# Side-chain swaps in a nanobody against an AP2 domain-containing protein

The starting design was a 125-residue nanobody (VHH) for which no reliable placement on its target, an AP2 domain-containing protein, could be found. All structures and changes in binding described here were computed, not measured in the lab.

Target sequence: MEKQNNRVSVYKGVGWHREQQKWRSSVSQSGVKYDCGYHDSEREAAKARDRKILALGLSKSLQILKPVE

Starting nanobody: QVQLQESGGGLVQAGGSLRLSCAASGRTSSILAMGWFRQAPGKEREFVATILLADDDTYYTDSVKGRFTISRDNAKNTVYLQMNSLKPDDTAVYYCAALTPSHRGIYKVSGYAYWGQGTQVTVSS

In silico complex, binder last:
């Protein structure tokens, strides 16, 4: 089975990792890059990035874990 | 705009258990997380546990891991703190708190916009 090439996500900080064949996410603030892990879907990777933002109190926008309204 | 009401505090012997409840009312649709802080006499209010309402992911301070469990009602307006294997060092006023998008930092008092009045937990030896 051939590995898929680079894939583009609609979510900020989410990218396709070719070797792992998974979505990887990260968030940067003040020159520090925080790894948010590898995930089976773009949405899960974006959610993990949101969790990191909330856990560390970063001033970046949330993409998934936003209020319904 | 959000009111939080704690209940379930009391006096318990070391090794015992208590279950705290926190009911949220008002404009609850803006709440991202609900959690518990505690304040012992002469100390600063400190983080205990928080649950994210979107996916039930949980966070705990190290000293309560394995002993305390945070959970919530399917209605998403009530959270619980099950406290097992209680120690005298757990004696404190426990506060329910709610985090909104305009305030951040799960582990920090400043990250929570709404607070309850507190419920006393006293663990005797």
């Amino acid at each position: 089975m051939e590995k898929q090439n680079n894939r583009v996500s609609v979510y900020k900080g989410v990218g396709w990792h070719r070797e792992q064949q998974k979505w990887r996410s990260s968030v940067s603030q003040s020159g520090v890059k925080y790894d948010c892990g590898y995930h089976d879907s773009e949405r899960e990777a974006a959610k993990a990035r949101d969790r990191k933002i909330l856990a560390l109190g970063l001033s970046k926008s949330l993409q998934i874990l936003k209020p319904v309204e | 705009q959000v009111q939080l009401q704690e209940s379930g505090g009391g006096l318990v012997q070391a090794g015992g258990s208590l279950r705290l409840s926190c009911a949220a009312s008002g404009r609850t649709s803006s709440i991202l997380a609900m959690g518990w802080f505690r304040q012992a006499p002469g100390k600063e209010r400190e983080f205990v546990a928080t649950i994210l309402l979107a996916d039930d992911d949980t966070y705990y301070t190290d000293s309560v891991k394995g002993r305390f469990t945070i959970s919530r009602d399917n209605a998403k307006n009530t959270v619980y703190l099950q406290m097992n294997s209680l120690k005298p060092d757990d004696t404190a006023v426990y506060y329910c708190a709610a985090l909104t998008p305009s305030h951040r930092g799960i582990y920090k008092v400043s990250g929570y916009a709404y607070w309850g009045q507190g419920t006393q937990v006293t663990v005797s030896s």

Residues are numbered sequentially along each chain, not by an antibody scheme. Every swap was in the nanobody's binding loops, CDR1 to CDR3, and each mutant was made from and compared with the best design so far.

## 1. L52W + Y107F

L52 in CDR2 became a bulky tryptophan, and Y107 in CDR3 lost its hydroxyl. Neither original residue had contacts that could be assigned. The mutant ranked worse than the start and was dropped. It also lacked a dependable pose, so contacts could not explain the decline.

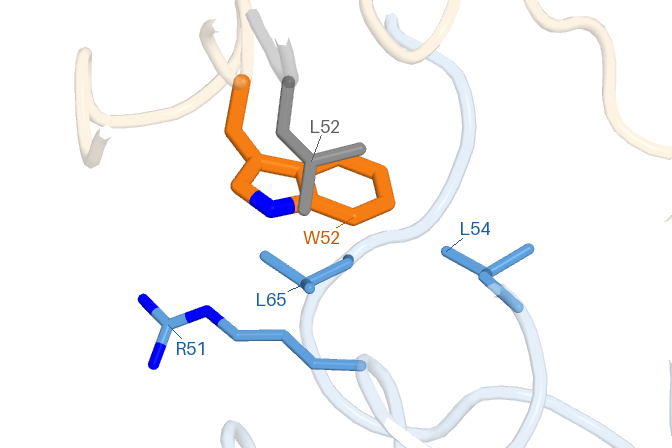
The L52W swap near target R51, L54 and L65, with the old side chain in gray, the new one in orange and target residues in blue. Only one of the repeated predictions is pictured each time, with dashes for its possible hydrogen bonds; the text goes by what most predictions agree on, which may be fewer bonds.

## 2. L52I + D57Y + L99M

Two swaps were in CDR2, at L52 and D57, and one was in CDR3, at L99, all still without known partners. The mutant scored far above the start and became the best design so far.

A defined interface emerged. I52 lay against target L54 and L65, Y57 rested on target R51, and M99 only grazed target L54. Isoleucine plausibly suited the pair of leucines, and a tyrosine ring can cover an arginine side chain, but the gain could not be divided among the three swaps.

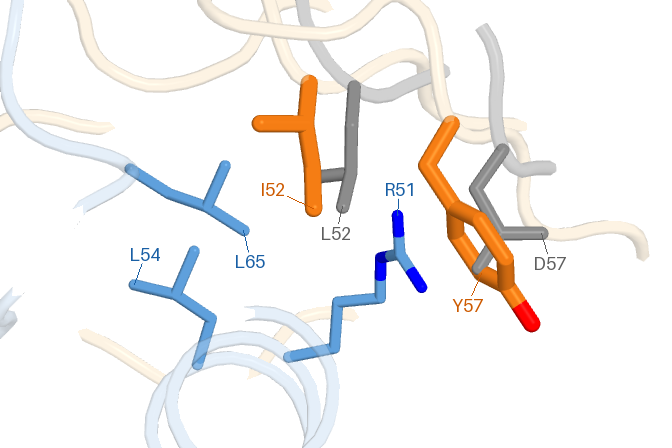
L52I and D57Y with target R51, L54 and L65.

## 3. R104L + I106L

In CDR3, R104 had touched target I53, L54 and G57 and hydrogen-bonded to the backbone of target L58 and K60. I106 had packed against target L54 and A55, with backbone-to-backbone hydrogen bonds to both. The calculation favored the double swap, and it was carried forward.

L106 preserved those interactions, whereas L104 retained only the G57 contact. Elsewhere, binder I52 traded target L65 for R51, binder Y107 reached target A55, and binder S29 met target E69. Binder Y59 lost a hydrogen bond to the R51 backbone. The arginine's hydrogen bonds appeared dispensable, though neither swap was tested alone.

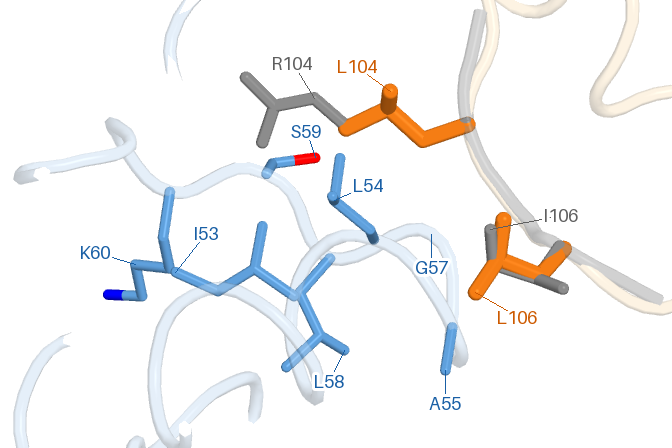
R104L and I106L beside target I53, L54, A55 and G57 through K60.

## 4. Y57S + Y59F + G105R

In CDR2, Y57 had lain against target R51, which Y59 only brushed. In CDR3, G105 had formed a backbone hydrogen bond with target L54. This mutant ranked far worse and was discarded.

F59 packed against R51, but the small S57 scarcely reached it. R105 lost the bond to L54 and made only marginal contact with target G57, while several surrounding contacts shifted. Removing the ring at 57 and replacing the glycine were both plausible causes.

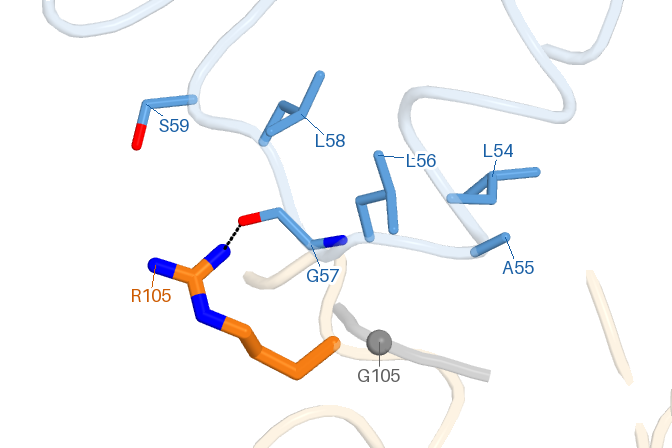
G105R alongside target residues L54 through S59.

## 5. S30N + I52R + Y59F

S30 in CDR1 had been in faint contact with target P67, as had Y59 with target R51. I52 had sat against target R51 and L54. The combination was strongly disfavored by the calculation and was not kept.

No trustworthy pose remained. An arginine at 52 would have put positive charge beside R51 and a polar group against L54, a likely mismatch, but there were no contacts to confirm this.

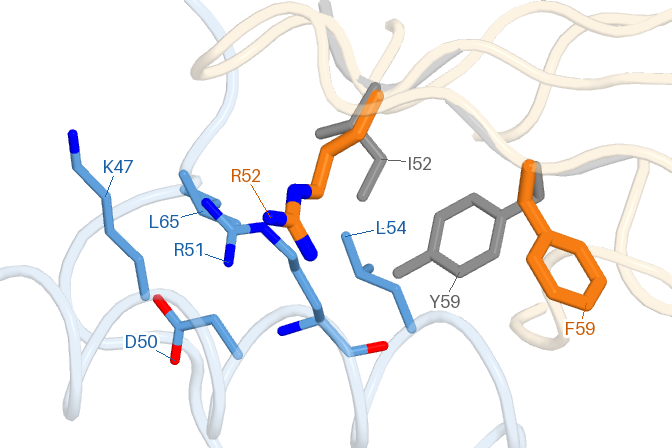
I52R and Y59F laid onto the earlier design's pose, with target K47, D50, R51, L54 and L65.

## 6. G105V

This single swap added a branched side chain to the CDR3 glycine whose backbone had bonded to target L54. The mutant scored far below the best design so far and was set aside.

V105 touched target G57, but the hydrogen bond was gone and contacts in CDR1 and CDR2 were rearranged. L54 lies near the end of a target helix, where backbone carbonyls are often free to accept hydrogen bonds. Glycine, being tiny and flexible, probably allowed the close approach that such a bond requires.

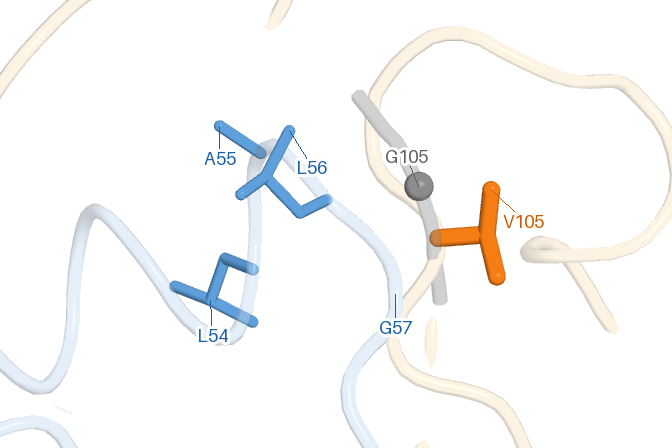
G105V next to target L54, A55, L56 and G57.

## 7. I52L + D55E + L104I

Three conservative swaps were combined. I52 had contacted target R51 and L54, and L104 had touched target G57. D55 in CDR2 had formed a salt bridge with target R51 while resting on target L65. The mutant ranked worse and was not retained.

E55 kept both interactions, and I104 added target I53 and L54 to its contacts, but L52 no longer reached R51. The branching at 52 may have mattered, although the contacts offered no clear explanation.

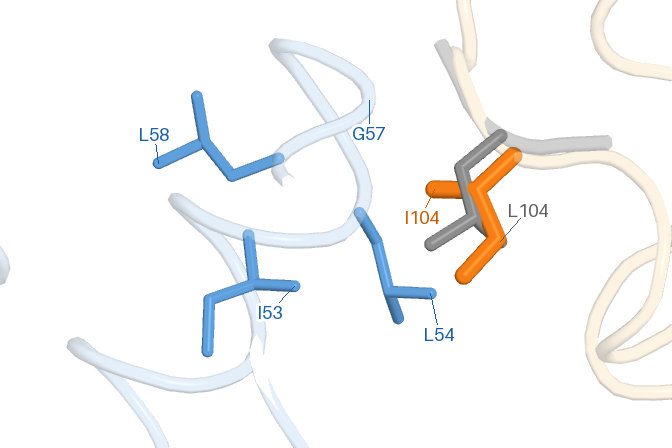
L104I with target I53, L54, G57 and L58.

## 8. Y57D

Y57, which had packed against target R51, was returned to the starting aspartate. Predicted binding was much weaker, so the tyrosine stayed.

D57 formed a salt bridge with R51, but binder I52 lost its contact with that arginine, and binder L106 lost its backbone bond to target A55. An exposed charge pair, competing with water, was apparently a poor substitute for the ring, especially as binder D55 already supplied a negative partner for R51.

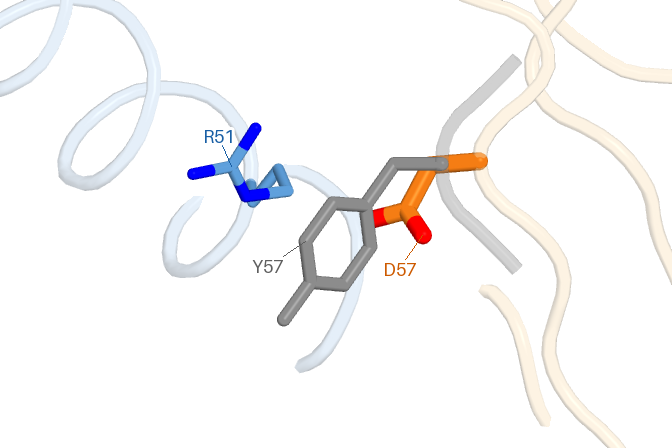
Y57D beside target R51.

## 9. S30P + G105I

S30 had just reached target P67, and G105 had held its backbone bond to target L54. The pair of swaps scored far below the best design so far and was dropped.

P30 packed against P67, and CDR1 gained further contacts, including a backbone bond from binder I31 to target V68. I105, however, lost the L54 bond and hardly touched target G57. The resemblance to G105V suggested that replacing the glycine outweighed anything gained in CDR1.

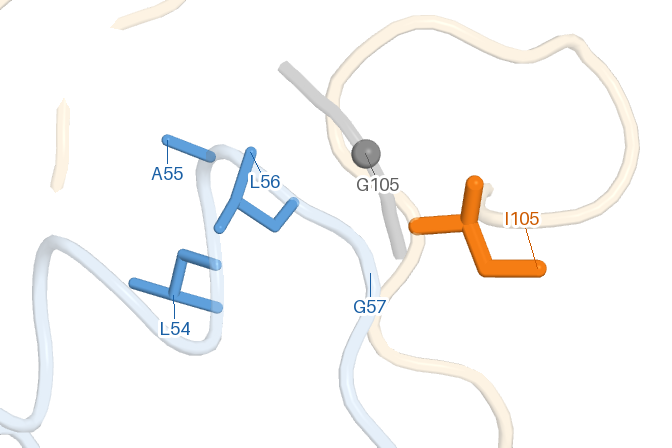
G105I with target L54, A55, L56 and G57.

## 10. P101R + L106T

Both swaps were in CDR3. P101 had skimmed target P67, while L106 had engaged target L54 and A55 through both packing and backbone hydrogen bonds. The calculation heavily disfavored the mutant, and neither swap was kept.

The nanobody could no longer be placed reliably. Threonine offered less nonpolar surface than leucine, and removing the proline may have loosened the loop, but both explanations remained conjecture.

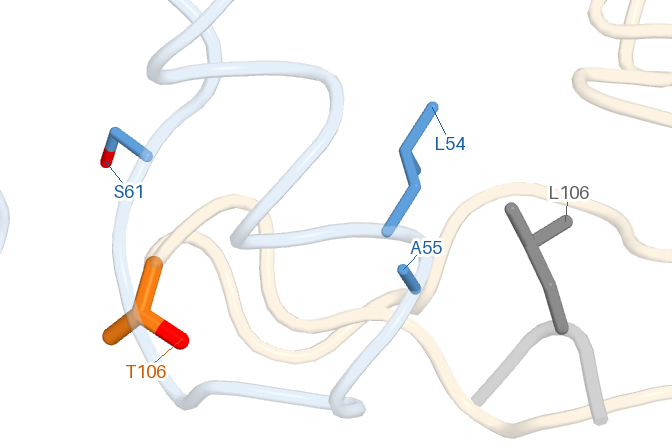
L106T laid onto the earlier design's pose, with target L54, A55 and S61.

## 11. Y107F

Y107 in CDR3 had rested against target A55, and this swap removed only its hydroxyl. The mutant was predicted to bind more tightly and became the best design so far.

F107 made the same contact, so the contacts did not explain the gain. A wholly nonpolar ring may have better suited the alanine's methyl group. The same swap had been part of the lower-ranked first mutant, but there it accompanied L52W in a design with no settled pose.

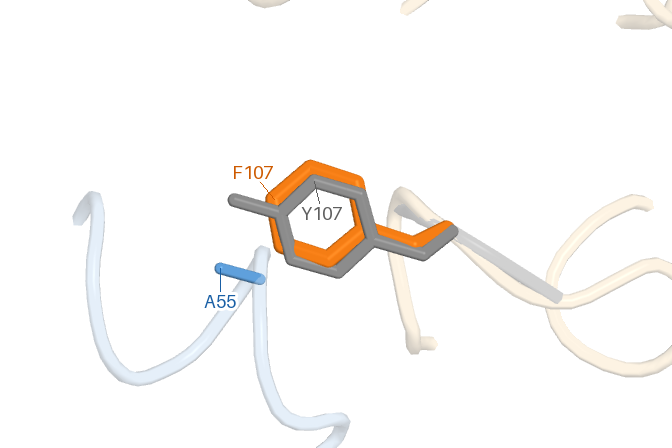
Y107F beside target A55.

## 12. I52E

I52, lodged against target R51 and L54, was replaced with a negatively charged glutamate. The mutant ranked far worse, and isoleucine was retained.

E52 kept both contacts and added a salt bridge with R51. The likely cost was stripping water from a carboxylate next to the nonpolar L54. As at position 57, pairing an acid with R51 did not make up for the lost packing residue.

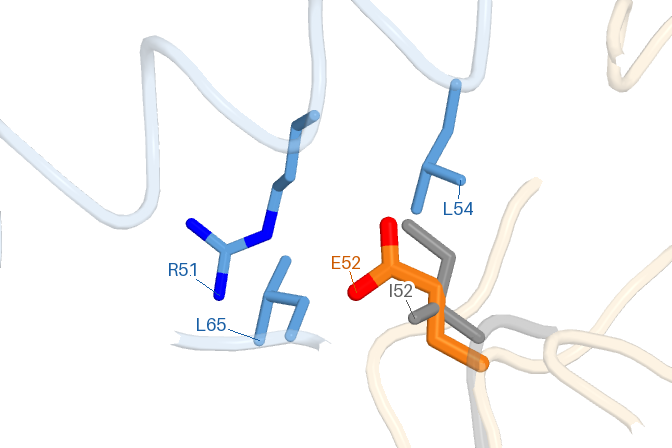
I52E with target R51, L54 and L65.

## 13. Y57D + L106I

Both positions reverted to their starting residues. Y57 had covered target R51, and L106 had packed against and hydrogen-bonded to target L54 and A55. The mutant was predicted to bind much more weakly and was discarded.

D57 again paired with R51, binder I52 again lost that residue, and I106 kept its packing but lacked the backbone bond to A55. Y57D alone had produced the same losses, so they could not be blamed on L106I.

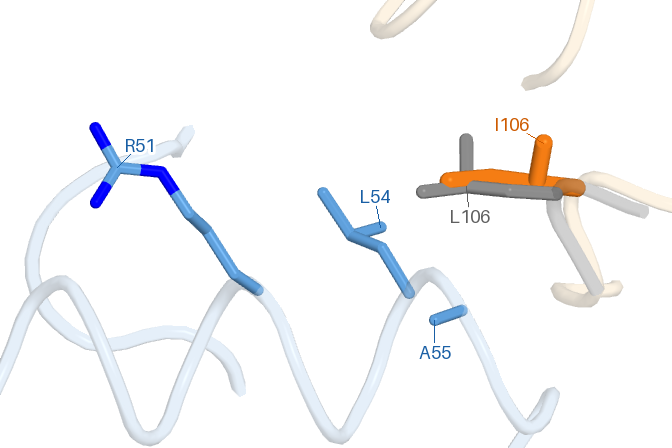
L106I with target R51, L54 and A55.

## 14. I52L + Y57D + F107Y

Three starting residues were restored. I52 had touched target R51 and L54, Y57 had touched R51, and F107 had touched target A55. The result scored far below the best design so far and was not carried forward.

L52 contacted only L54, Y107 stayed on A55, and D57 formed its salt bridge. Binder L106 once more lost its bond to A55, as in both earlier Y57D mutants. The aspartate was probably the main liability, though the other reversions may have contributed.

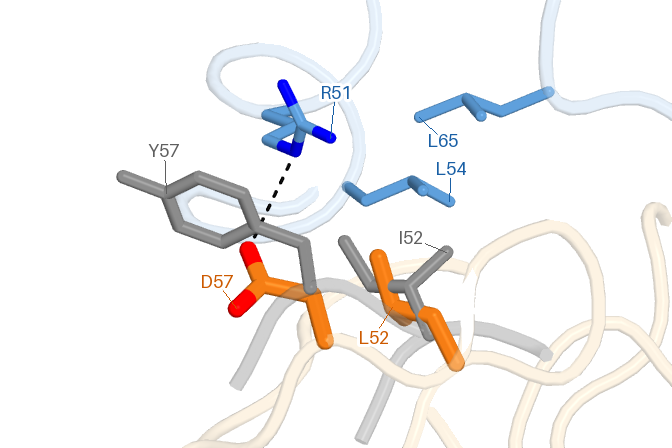
I52L and Y57D with target R51, L54 and L65.

## 15. S102K + H103N + F107G

In CDR3, S102 and H103 had made no lasting contact with the target, whereas F107 had lain on target A55. The mutant was disfavored by the calculation and set aside.

None of the new residues touched the target consistently, although binder K108 gained a hydrogen bond to the backbone of target L56. Losing the ring over A55 was the simplest explanation, but the other swaps could have altered the loop's shape.

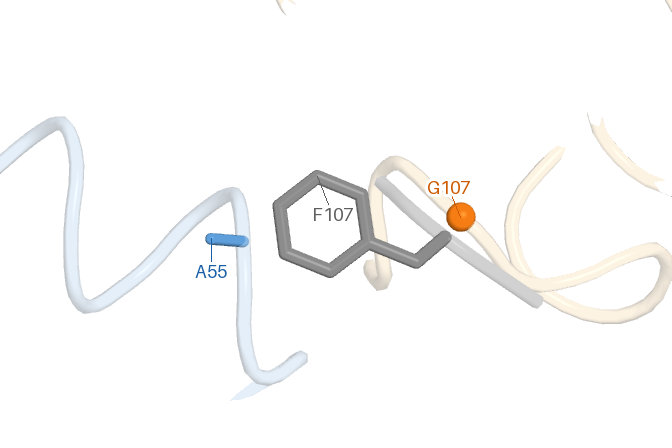
F107G near target A55.

## 16. S29D + G105F

S29 in CDR1 had lightly touched target P67 and V68, and G105 had been backbone-bonded to target L54. The mutant ranked far worse and was dropped.

D29 lay against target E69, bringing like charges together. F105 spread over target A55, L56 and G57 but lost the L54 bond, and binder L106 lost its bond to A55. As with the other replacements at 105, side-chain contact did not appear to compensate for disturbed backbone bonding.

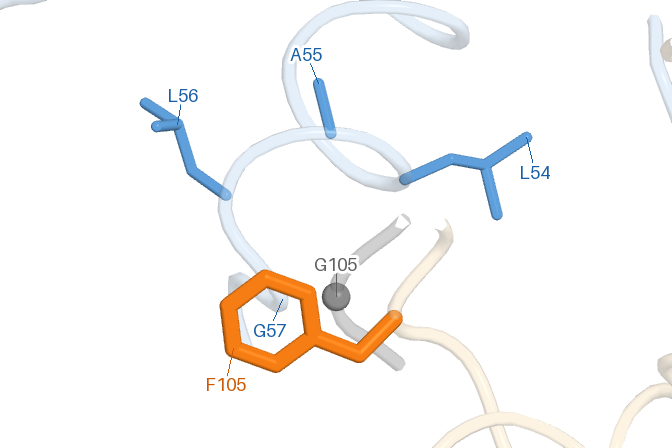
G105F with target L54, A55, L56 and G57.

## The resulting design

The best design overall was mutant 11, which carried L52I + D57Y + L99M + R104L + I106L + Y107F. It ranked far better than the start, and its interface was predicted with confidence.

Final sequence: QVQLQESGGGLVQAGGSLRLSCAASGRTSSILAMGWFRQAPGKEREFVATIILADDYTYYTDSVKGRFTISRDNAKNTVYLQMNSLKPDDTAVYYCAAMTPSHLGLFKVSGYAYWGQGTQVTVSS

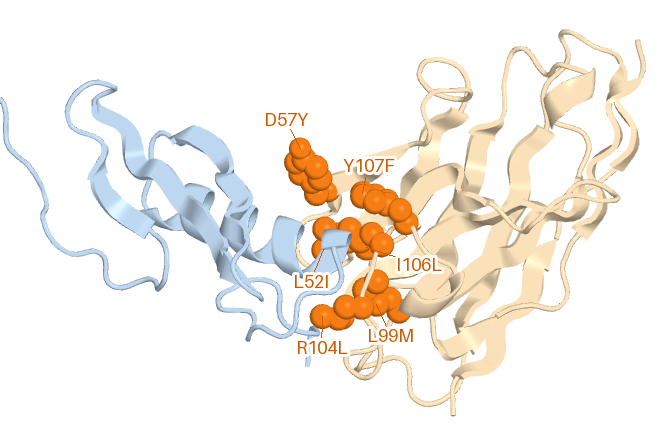
The whole final complex, with the target in pale blue, the binder in pale orange and the side chains that differ from the start as orange spheres.

## What this target wants from a binder

The modelled site centered on target R51, L54 and A55 in a helix and extended over loop residues G57, L62 and L65 to P67. In CDR3, the predictions favored glycine at 105 and leucine at 106, whose backbones both bonded to L54, with L106 also bonding to A55. Nonpolar side chains flanked them: L104 on L54 and G57, and F107, preferred to tyrosine, on A55. The leucines at 104 and 106 were supported only as a pair.

In CDR2, the predictions favored a branched nonpolar residue at 52, isoleucine, against R51 and L54, and an aromatic tyrosine at 57 against R51. Binder D55 supplied a salt bridge to R51 and, with binder A54, contacted target L65. In CDR1, L32 covered target L62, K66 and P67. These last three binder positions were not tested individually.

The calculations argued against replacing G105, since every substitute lost the bond to L54 and came in a much lower-ranked mutant. They also argued against acids at 52 or 57, even though both formed salt bridges with R51. Overall, they favored close backbone pairing at the helix end, surrounded by nonpolar and aromatic packing.